# Reading a Helical Interface, One Mutation at a Time

The most distinctive feature of this site is a phenylalanine on a target helix, one turn away from a tyrosine. Together they offer a binder a broad aromatic surface, with greasy and charged side chains on the helical residues around it. The target is a P4Ha_N domain-containing protein from Rhabditida, an order of roundworms, and the binder is a small helical protein of 91 residues.

Target sequence: MIITVDKPLVQEDLTGAAIGLLRLQDTYRLDTKDLADGRIYNDQGNYTFTAGDCFEVGKAAYHDGDYYHTIMWMEEAKRRLEEEEVPTASISEILEYLSFSLYKQGNLKHALKFVEELYRIG

Starting binder sequence: DGEMDRLERDIRRLARARSGSAETLRELLKIGIRLEEIALDAYAQLQATPGESPRRRRLERRFYRAAELIKMLNPVLDAAFARMAAASARQ

Predicted starting complex, target first:
Amino acid sequence: MIITVDKPLVQEDLTGAAIGLLRLQDTYRLDTKDLADGRIYNDQGNYTFTAGDCFEVGKAAYHDGDYYHTIMWMEEAKRRLEEEEVPTASISEILEYLSFSLYKQGNLKHALKFVEELYRIG
Amino acid sequence: DGEMDRLERDIRRLARARSGSAETLRELLKIGIRLEEIALDAYAQLQATPGESPRRRRLERRFYRAAELIKMLNPVLDAAFARMAAASARQ
């Protein structure tokens, strides 16, 4: 659902939570999938990230210039989107962030893979 | 020689189109991948071809031509991605 489940999430709260999560992930070298599953240390939290939640974390990383974590979280968003009956994120937006971030890292072959997916969905 | 002339024409054509479409980005990325392959292959062969020879000069020309085309391609790719972002995002 949403990271903060008991009240409406305002954009500033979402951005701040995403930045804090990215800082925690970077400091402790946490796995993206584990974080998205609500798994910190050996504790299972009360939340599981949607594709939209992963997308927002990836977007926060992108605006911080962190293309590495942009790719990690956008790939997780893409994976979760495939399993959602009601989509919480846009596949074309995810693919755009992935292709550009990979291009900026110099990985043209991987960027091309996602641009080809964009081309196919037309 | 003919291949790099074709790749140059394609870069110029795609630059003039001023497009950020997935089709344009796909074509530009394929050109970049191919130019990098050409440059790396020429570089590897130069390291295996010491001394002065017509073959070494051809490899040098091939390497530098590919490098020049990569330099021409980079701003075209940057612009195409910027156009894609502008079309998708309103921010």
């Amino acid at each position: 659902m949403i990271i903060t489940v008991d009240k409406p999430l305002v954009q500033e709260d979402l951005t701040g939570a995403a930045i804090g999560l990215l800082r925690l992930q970077d400091t402790y070298r946490l796995d993206t999938k584990d974080l998205a599953d609500g798994r910190i240390y050996n504790d299972q939290g009360n939340y599981t990230f949607t594709a939209g939640d992963c997308f927002e974390v990836g977007k926060a990383a992108y605006h911080d210039g962190d293309y590495y974590h942009t790719i990690m979280w956008m790939e997780e968003a893409k994976r979760r989107l495939e399993e959602e009956e009601v989509p919480t994120a846009s596949i074309s937006e995810i693919l755009e962030y992935l292709s550009f971030s990979l291009y900026k890292q110099g990985n043209l072959k991987h960027a091309l893979k996602f641009v080809e997916e964009l081309y196919r969905i037309g | 020689d003919g291949e790099m002339d074709r790749l140059e024409r394609d870069i110029r054509r795609l630059a003039r189109a001023r497009s950020g479409s997935a089709e344009t980005l796909r074509e530009l990325l394929k050109i970049g991948i191919r130019l990098e392959e050409i440059a790396l292959d020429a570089y590897a062969q130069l390291q295996a071809t010491p001394g002065e020879s017509p073959r070494r000069r051809r490899l040098e020309r091939r390497f530098y031509r590919a490098a020049e085309l990569i330099k021409m391609l980079n701003p075209v790719l940057d612009a195409a991605f910027a156009r894609m972002a502008a079309a998708s995002a309103r921010q």

No laboratory measurement lies behind what follows: the structures are models, and every verdict on binding is a forecast drawn from a score computed on the modeled interface.

## The two binder helices

The aromatic pair is Phe100 and Tyr103 of the target. In the starting model, binder helix 3 covered it: Phe81 lay against Ser99, Phe100 and Tyr103, Leu77 touched Tyr103, and Asp78 hydrogen-bonded to Tyr103. Further along, Met84 and Ser88 met the target's Glu96.

Binder helix 2 lay on a greasier strip. Leu29 sat among the target's Leu108, Ala111, Leu112 and Val115, Ile33 covered Leu108, Lys109 and Leu112, and Ala22, Glu23 and Arg26 reached toward Tyr119.

Each round below began from the best sequence so far, called the parent sequence. Try to guess each result from the mutations alone.

## Helix 2 along Leu112

The first round combined Leu25→Met and Lys30→Pro, both on binder helix 2. The result was a poorer predicted binder, and the parent sequence stayed as it was. Met25 still touched the target's Val115 and Pro30 still touched Leu112, but the neighboring Arg26 let go of Leu112. Proline fits poorly inside a helix, which may be the cause, though the pair was not tested separately.

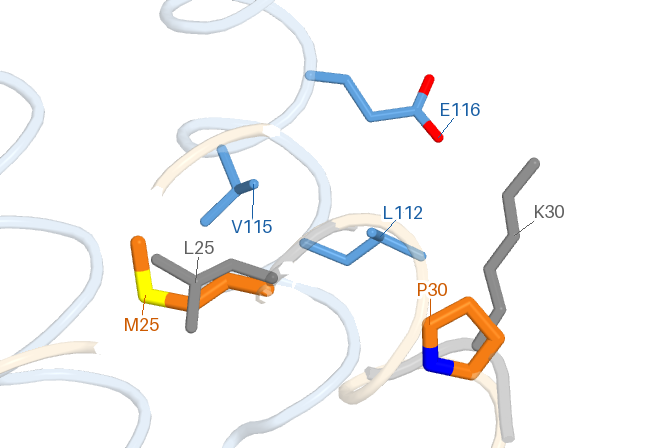
Close-up of Leu25→Met and Lys30→Pro near target Leu112, Val115 and Glu116, with the old side chains gray, the new ones orange and the target's residues blue. Only one of the repeated predictions is pictured each time, with dashes for its possible hydrogen bonds; only those that persist from model to model count as bonds in the text.

Next came Lys30→Ile with Gly32→Trp. This pair was computed to be about neutral, so neither mutation was kept. Ile30 held the contact with the target's Leu112, and Trp32 settled against Leu108, which Gly32 had only grazed. In exchange, Arg26 lost Leu112, Leu29 lost Ala111 and Ile33 lost Leu108. The new tryptophan contact probably did little more than replace those.

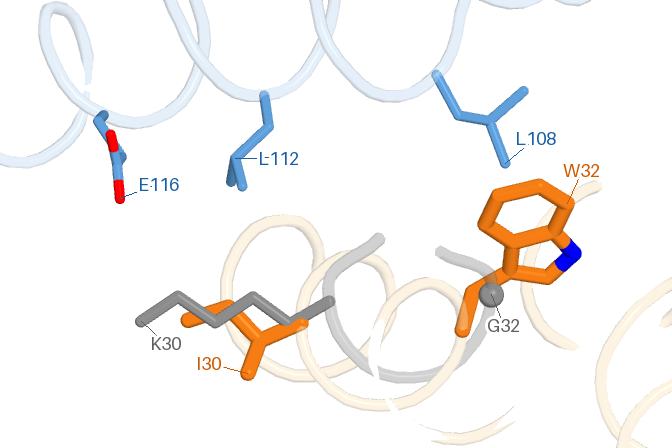
Close-up of Lys30→Ile and Gly32→Trp near target Leu108, Leu112 and Glu116.

The third round paired Leu29→Asn on helix 2 with Met84→Leu on helix 3. It was computed to be strongly unfavorable, and the parent sequence was retained. Leu29 had filled the greasy strip from Leu108 to Val115, while Met84 had rested on Glu96. The new model was too uncertain to show what replaced either contact. A polar amide among greasy target side chains is a likely problem, but the leucine at 84 was never tried alone.

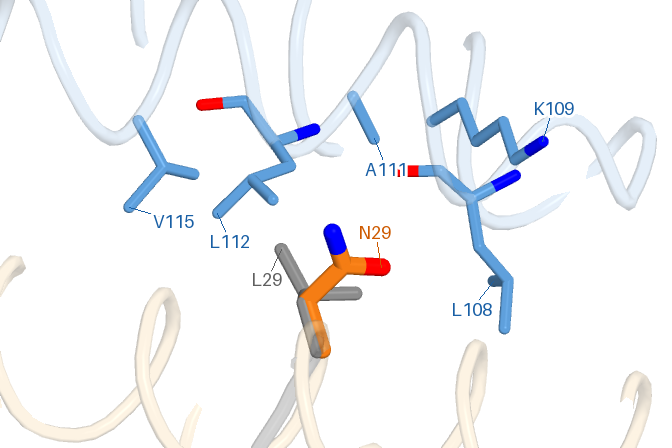
Leu29→Asn laid onto the earlier design's pose, near target Leu108, Lys109, Ala111, Leu112 and Val115.

## Position 81, facing Phe100 and Tyr103

Glu36→Ile and Phe81→Met were then tried together. They gave a much poorer predicted binder and were dropped. Glu36 had merely brushed the target's Leu108, whereas Phe81 had covered Ser99, Phe100 and Tyr103. No dependable arrangement emerged for the variant. Methionine is greasy but has no ring to set against the target's aromatics, which may matter here.

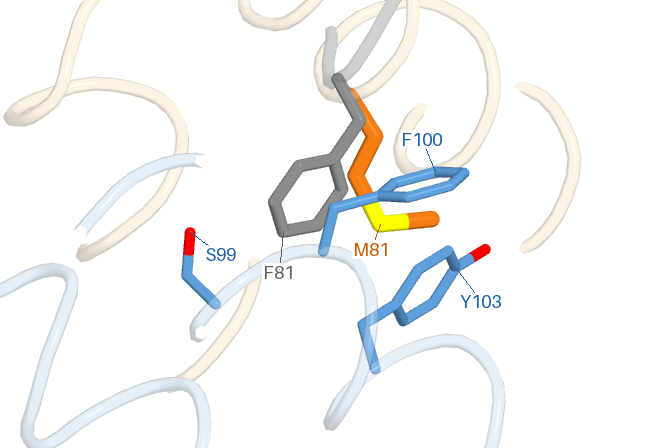
Phe81→Met laid onto the earlier design's pose, near target Ser99, Phe100 and Tyr103.

Another round changed two neighbors on helix 3, Leu77→Phe and Phe81→Leu, in effect moving the ring one turn along. Again the outcome was computed to be strongly unfavorable, and the parent sequence was unchanged. Leu77 had touched only the target's Tyr103, and the model could not place the new side chains with confidence. A ring at 77 evidently did not make up for losing the one at 81.

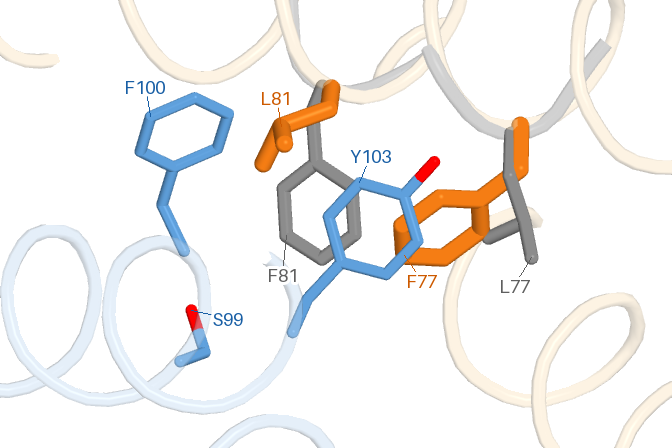
Leu77→Phe and Phe81→Leu laid onto the earlier design's pose, near target Ser99, Phe100 and Tyr103.

Glu23→Ser and Phe81→His followed. The pair made a far poorer predicted binder, and neither was carried forward. This time the contacts could be read: Ser23 still touched the target's Tyr119, and His81 kept Phe100 and Tyr103 but lost Ser99. Met84 also picked up Leu118. Histidine has a ring, but a smaller and more polar one than phenylalanine, so it probably covers this greasy surface less well.

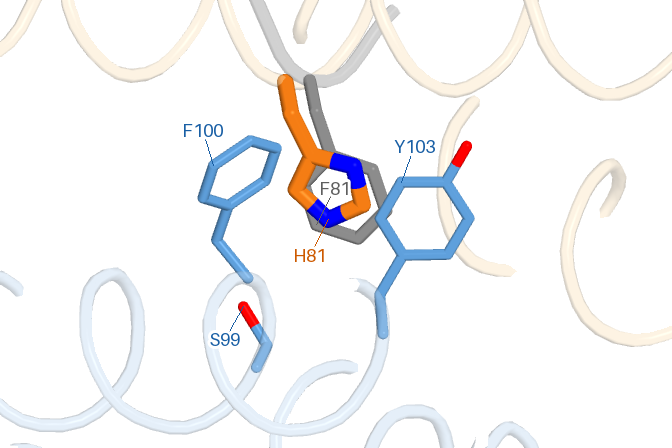
Close-up of Phe81→His near target Ser99, Phe100 and Tyr103.

Leucine returned at position 81 in the next round, now beside Glu36→Asp. Phe81→Leu in this setting was also computed to be strongly unfavorable, and the parent sequence stood. Glu36 had barely met Leu108, so its shortening to aspartate seems the lesser change. The pose was once more unreliable, which leaves the loss of the ring as an inference rather than an observation.

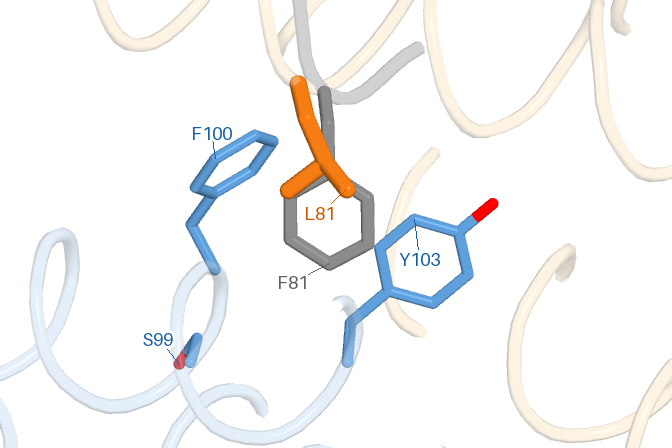
Close-up of Phe81→Leu near target Ser99, Phe100 and Tyr103.

The round after that joined Glu37→Asp to Phe81→Tyr. It produced a better predicted binder, and both mutations entered the parent sequence. Tyr81 kept every contact of the old phenylalanine and added a hydrogen bond to the target's Ser99. Asp37 gave up a faint brush with Lys109. The gain plausibly comes from tyrosine keeping the ring while adding a hydroxyl, although the two mutations were not separated.

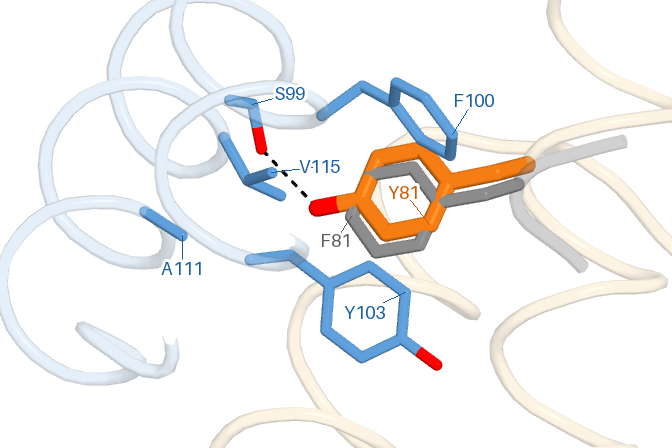
Close-up of Phe81→Tyr near target Ser99, Phe100, Tyr103, Ala111 and Val115.

## Positions 29 and 77 beside the aromatic pair

With Tyr81 now in the parent, Leu29→Met and Tyr81→Glu were tested. The result was a much poorer predicted binder, and the parent sequence was kept. Both positions had been well buried against the target, and the variant gave no trustworthy pose. Glutamate brings a negative charge to a largely aromatic patch, a probable cost, while the effect of Met29 cannot be singled out.

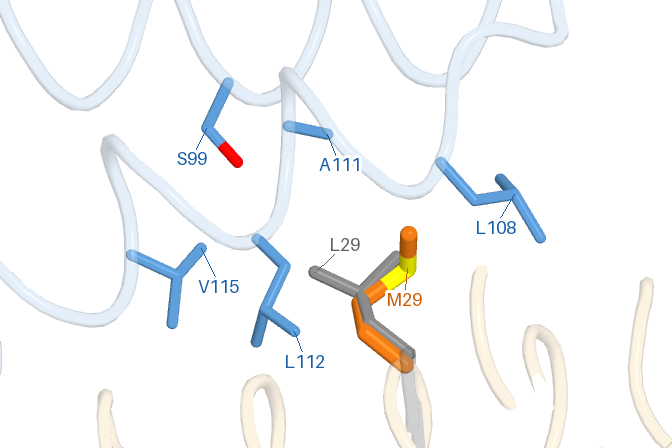
Leu29→Met laid onto the earlier design's pose, near target Ser99, Leu108, Ala111, Leu112 and Val115.

Three mutations then came at once: Glu23→Val, Lys30→Leu and Leu77→Phe. Together they were computed to be strongly unfavorable, and all were discarded. Yet Val23 still met the target's Tyr119, Leu30 still met Leu112, and Phe77 touched Phe100 as well as Tyr103. Tyr81 gained a hydrogen bond to the backbone of Glu96, while Arg26 lost its packing on Glu116 and Tyr119. These contacts do not account for so large a drop.

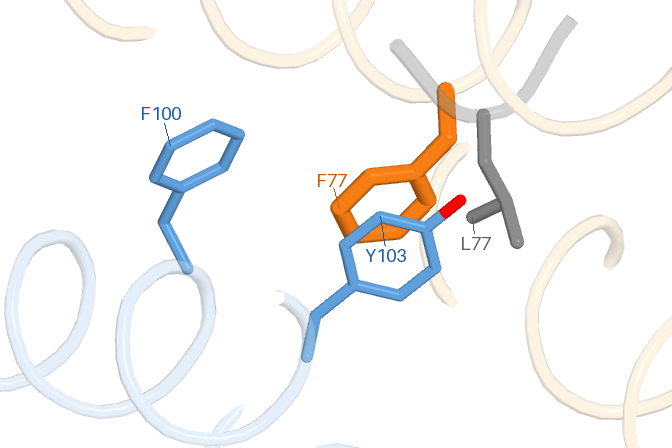
Close-up of Leu77→Phe near target Phe100 and Tyr103.

## Position 26 beside Glu116

Arg26→Ile on helix 2 was joined by Leu77→Ile on helix 3. This was a better predicted binder, and both isoleucines were carried forward. Arg26 had formed a salt bridge with the target's Glu116. Ile26 gave that up but kept its packing on Leu112, Glu116 and Tyr119 and added Val115. Ile77 stayed on Tyr103. A greasy side chain may simply suit this mostly greasy neighborhood better than a charged one, even with the salt bridge gone.

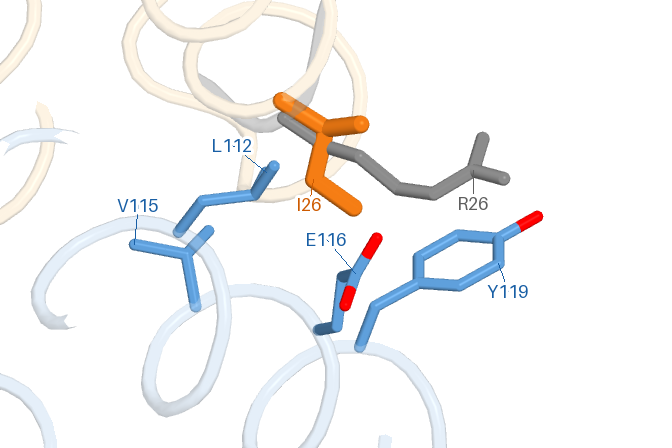
Close-up of Arg26→Ile near target Leu112, Val115, Glu116 and Tyr119.

## Positions 78 and 85 on helix 3

Asp78→Asn was tried with Ala85→Arg. The predicted binding was about level with the parent sequence, which was left alone. Asn78 lost the hydrogen bond that Asp78 had made to the target's Tyr103, but binder Asn74 gained one to the same tyrosine, and Arg85 formed another with Tyr62. Gains and losses may have roughly cancelled.

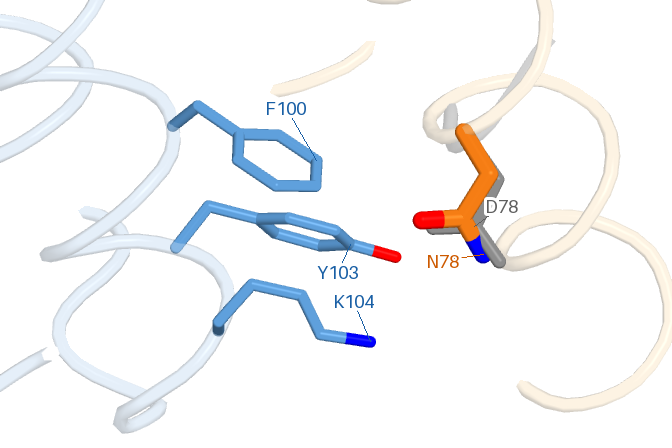
Close-up of Asp78→Asn near target Phe100, Tyr103 and Lys104.

Gly32→Ala, Pro75→Glu and Ala85→Phe made up the following round. The trio was computed to be favorable, and all three joined the parent sequence. Ala85 had only grazed the target's Glu96, whereas Phe85 lay against Glu96, Tyr97 and Phe100. Ala32 touched Leu108 as lightly as glycine had, and position 75 met nothing steadily before or after. The larger aromatic surface at 85 is the clearest change at the interface, though the others may have helped.

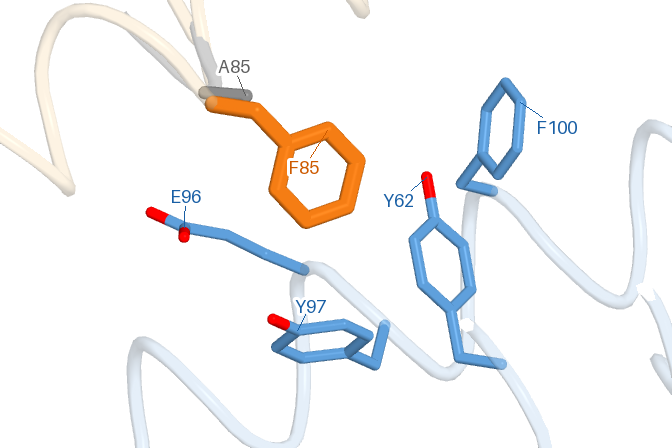
Close-up of Ala85→Phe near target Tyr62, Glu96, Tyr97 and Phe100.

## Both helices together

Glu23→Trp, Ile33→Val and Tyr81→Arg were introduced together. The outcome was a far poorer predicted binder, and the parent sequence remained. Tyr81 had been hydrogen-bonded to both the side chain and the backbone of the target's Ser99 while covering Phe100 and Tyr103. No reliable pose was found for the variant. Replacing that ring with a charged, flexible chain is a likely contributor, but three mutations share the result.

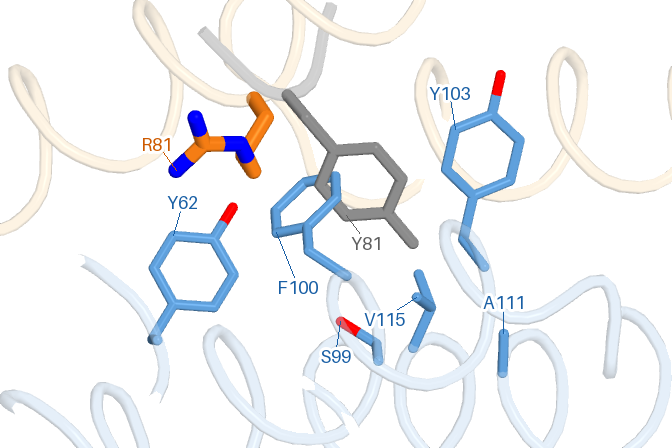
Close-up of Tyr81→Arg near target Tyr62, Ser99, Phe100, Tyr103, Ala111 and Val115.

Leu29→Ile and Tyr81→Val came next. They too were computed to be strongly unfavorable, and neither was kept. Val81 held only Phe100, losing the target's Ser99 and Tyr103. Ile29 gained Leu108 but lost Ala111 and Val115. New polar contacts appeared, from Asn74 to Tyr103 and from Asp78 to Lys104, without rescuing the prediction. Valine's small side chain, with neither ring nor hydroxyl, probably explains the contacts lost at 81.

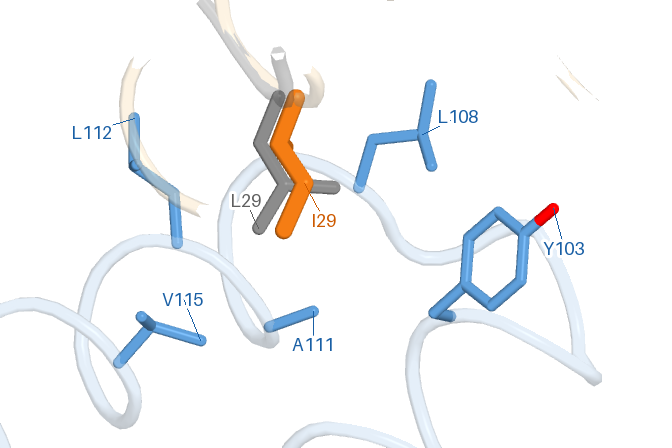
Close-up of Leu29→Ile near target Tyr103, Leu108, Ala111, Leu112 and Val115.

Glu23→Lys and Lys30→Gln formed another pair on helix 2. It brought no meaningful change in predicted binding, and the parent sequence was not updated. Lys23 still touched the target's Tyr119 and Gln30 still touched Leu112, while Leu29 lost Val115. Reversing the charge at 23 and removing it at 30 seem to matter little here, at least in combination.

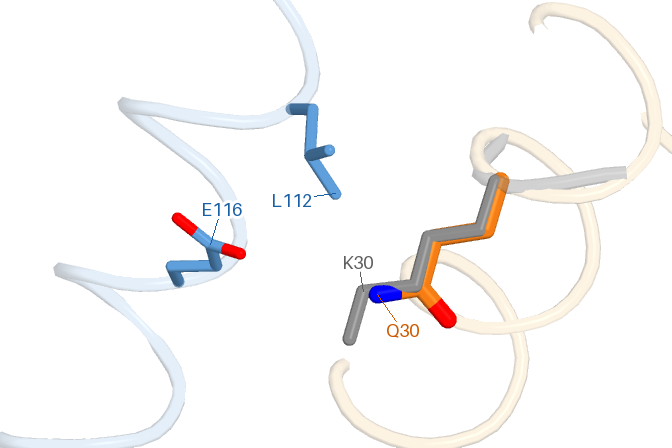
Close-up of Lys30→Gln near target Leu112 and Glu116.

The best design overall is therefore the one carrying Arg26→Ile, Gly32→Ala, Glu37→Asp, Pro75→Glu, Leu77→Ile, Phe81→Tyr and Ala85→Phe. It is a far better predicted binder than the starting sequence.

Final binder sequence: DGEMDRLERDIRRLARARSGSAETLIELLKIAIRLEDIALDAYAQLQATPGESPRRRRLERRFYRAAELIKMLNEVIDAAYARMFAASARQ

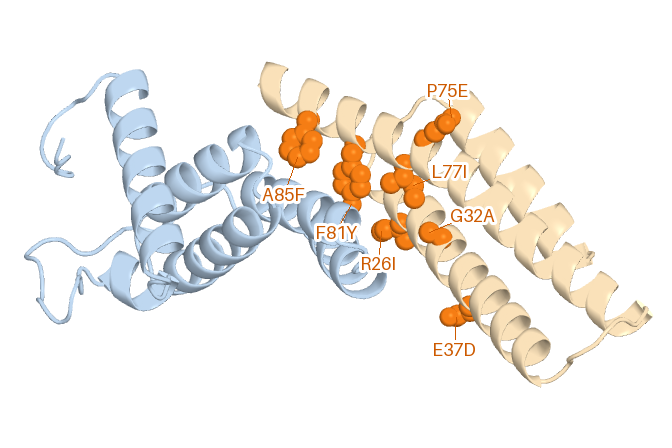
The whole final complex, with the target pale blue, the binder pale orange and the side chains that differ from the start shown as orange spheres.

## What this target wants from a binder

The predictions favor a large aromatic side chain at position 81, against the target's Ser99, Phe100 and Tyr103. Tyrosine did best, and phenylalanine served the starting design. Methionine, leucine, histidine, glutamate, arginine and valine all appeared in much poorer variants, though always with a partner mutation. Phenylalanine at 85 appears to extend this aromatic contact toward Glu96 and Tyr97.

On helix 2, leucine at 29 is the safest choice for the strip from Ala111 to Val115. Asparagine, methionine and isoleucine all came with large losses, but never alone. Isoleucine at 26 suits the surface between Leu112 and Tyr119, and a greasy residue at 77 fits Tyr103. Isoleucine was accepted at 77, while phenylalanine there appeared only in failed combinations.

Positions 23 and 30, nearer the edge, tolerated a change of charge. Proline at 30 is best avoided, since it came with a loss and fits a helix badly. Above all, the predictions favor protecting the ring at 81 before adjusting anything around it.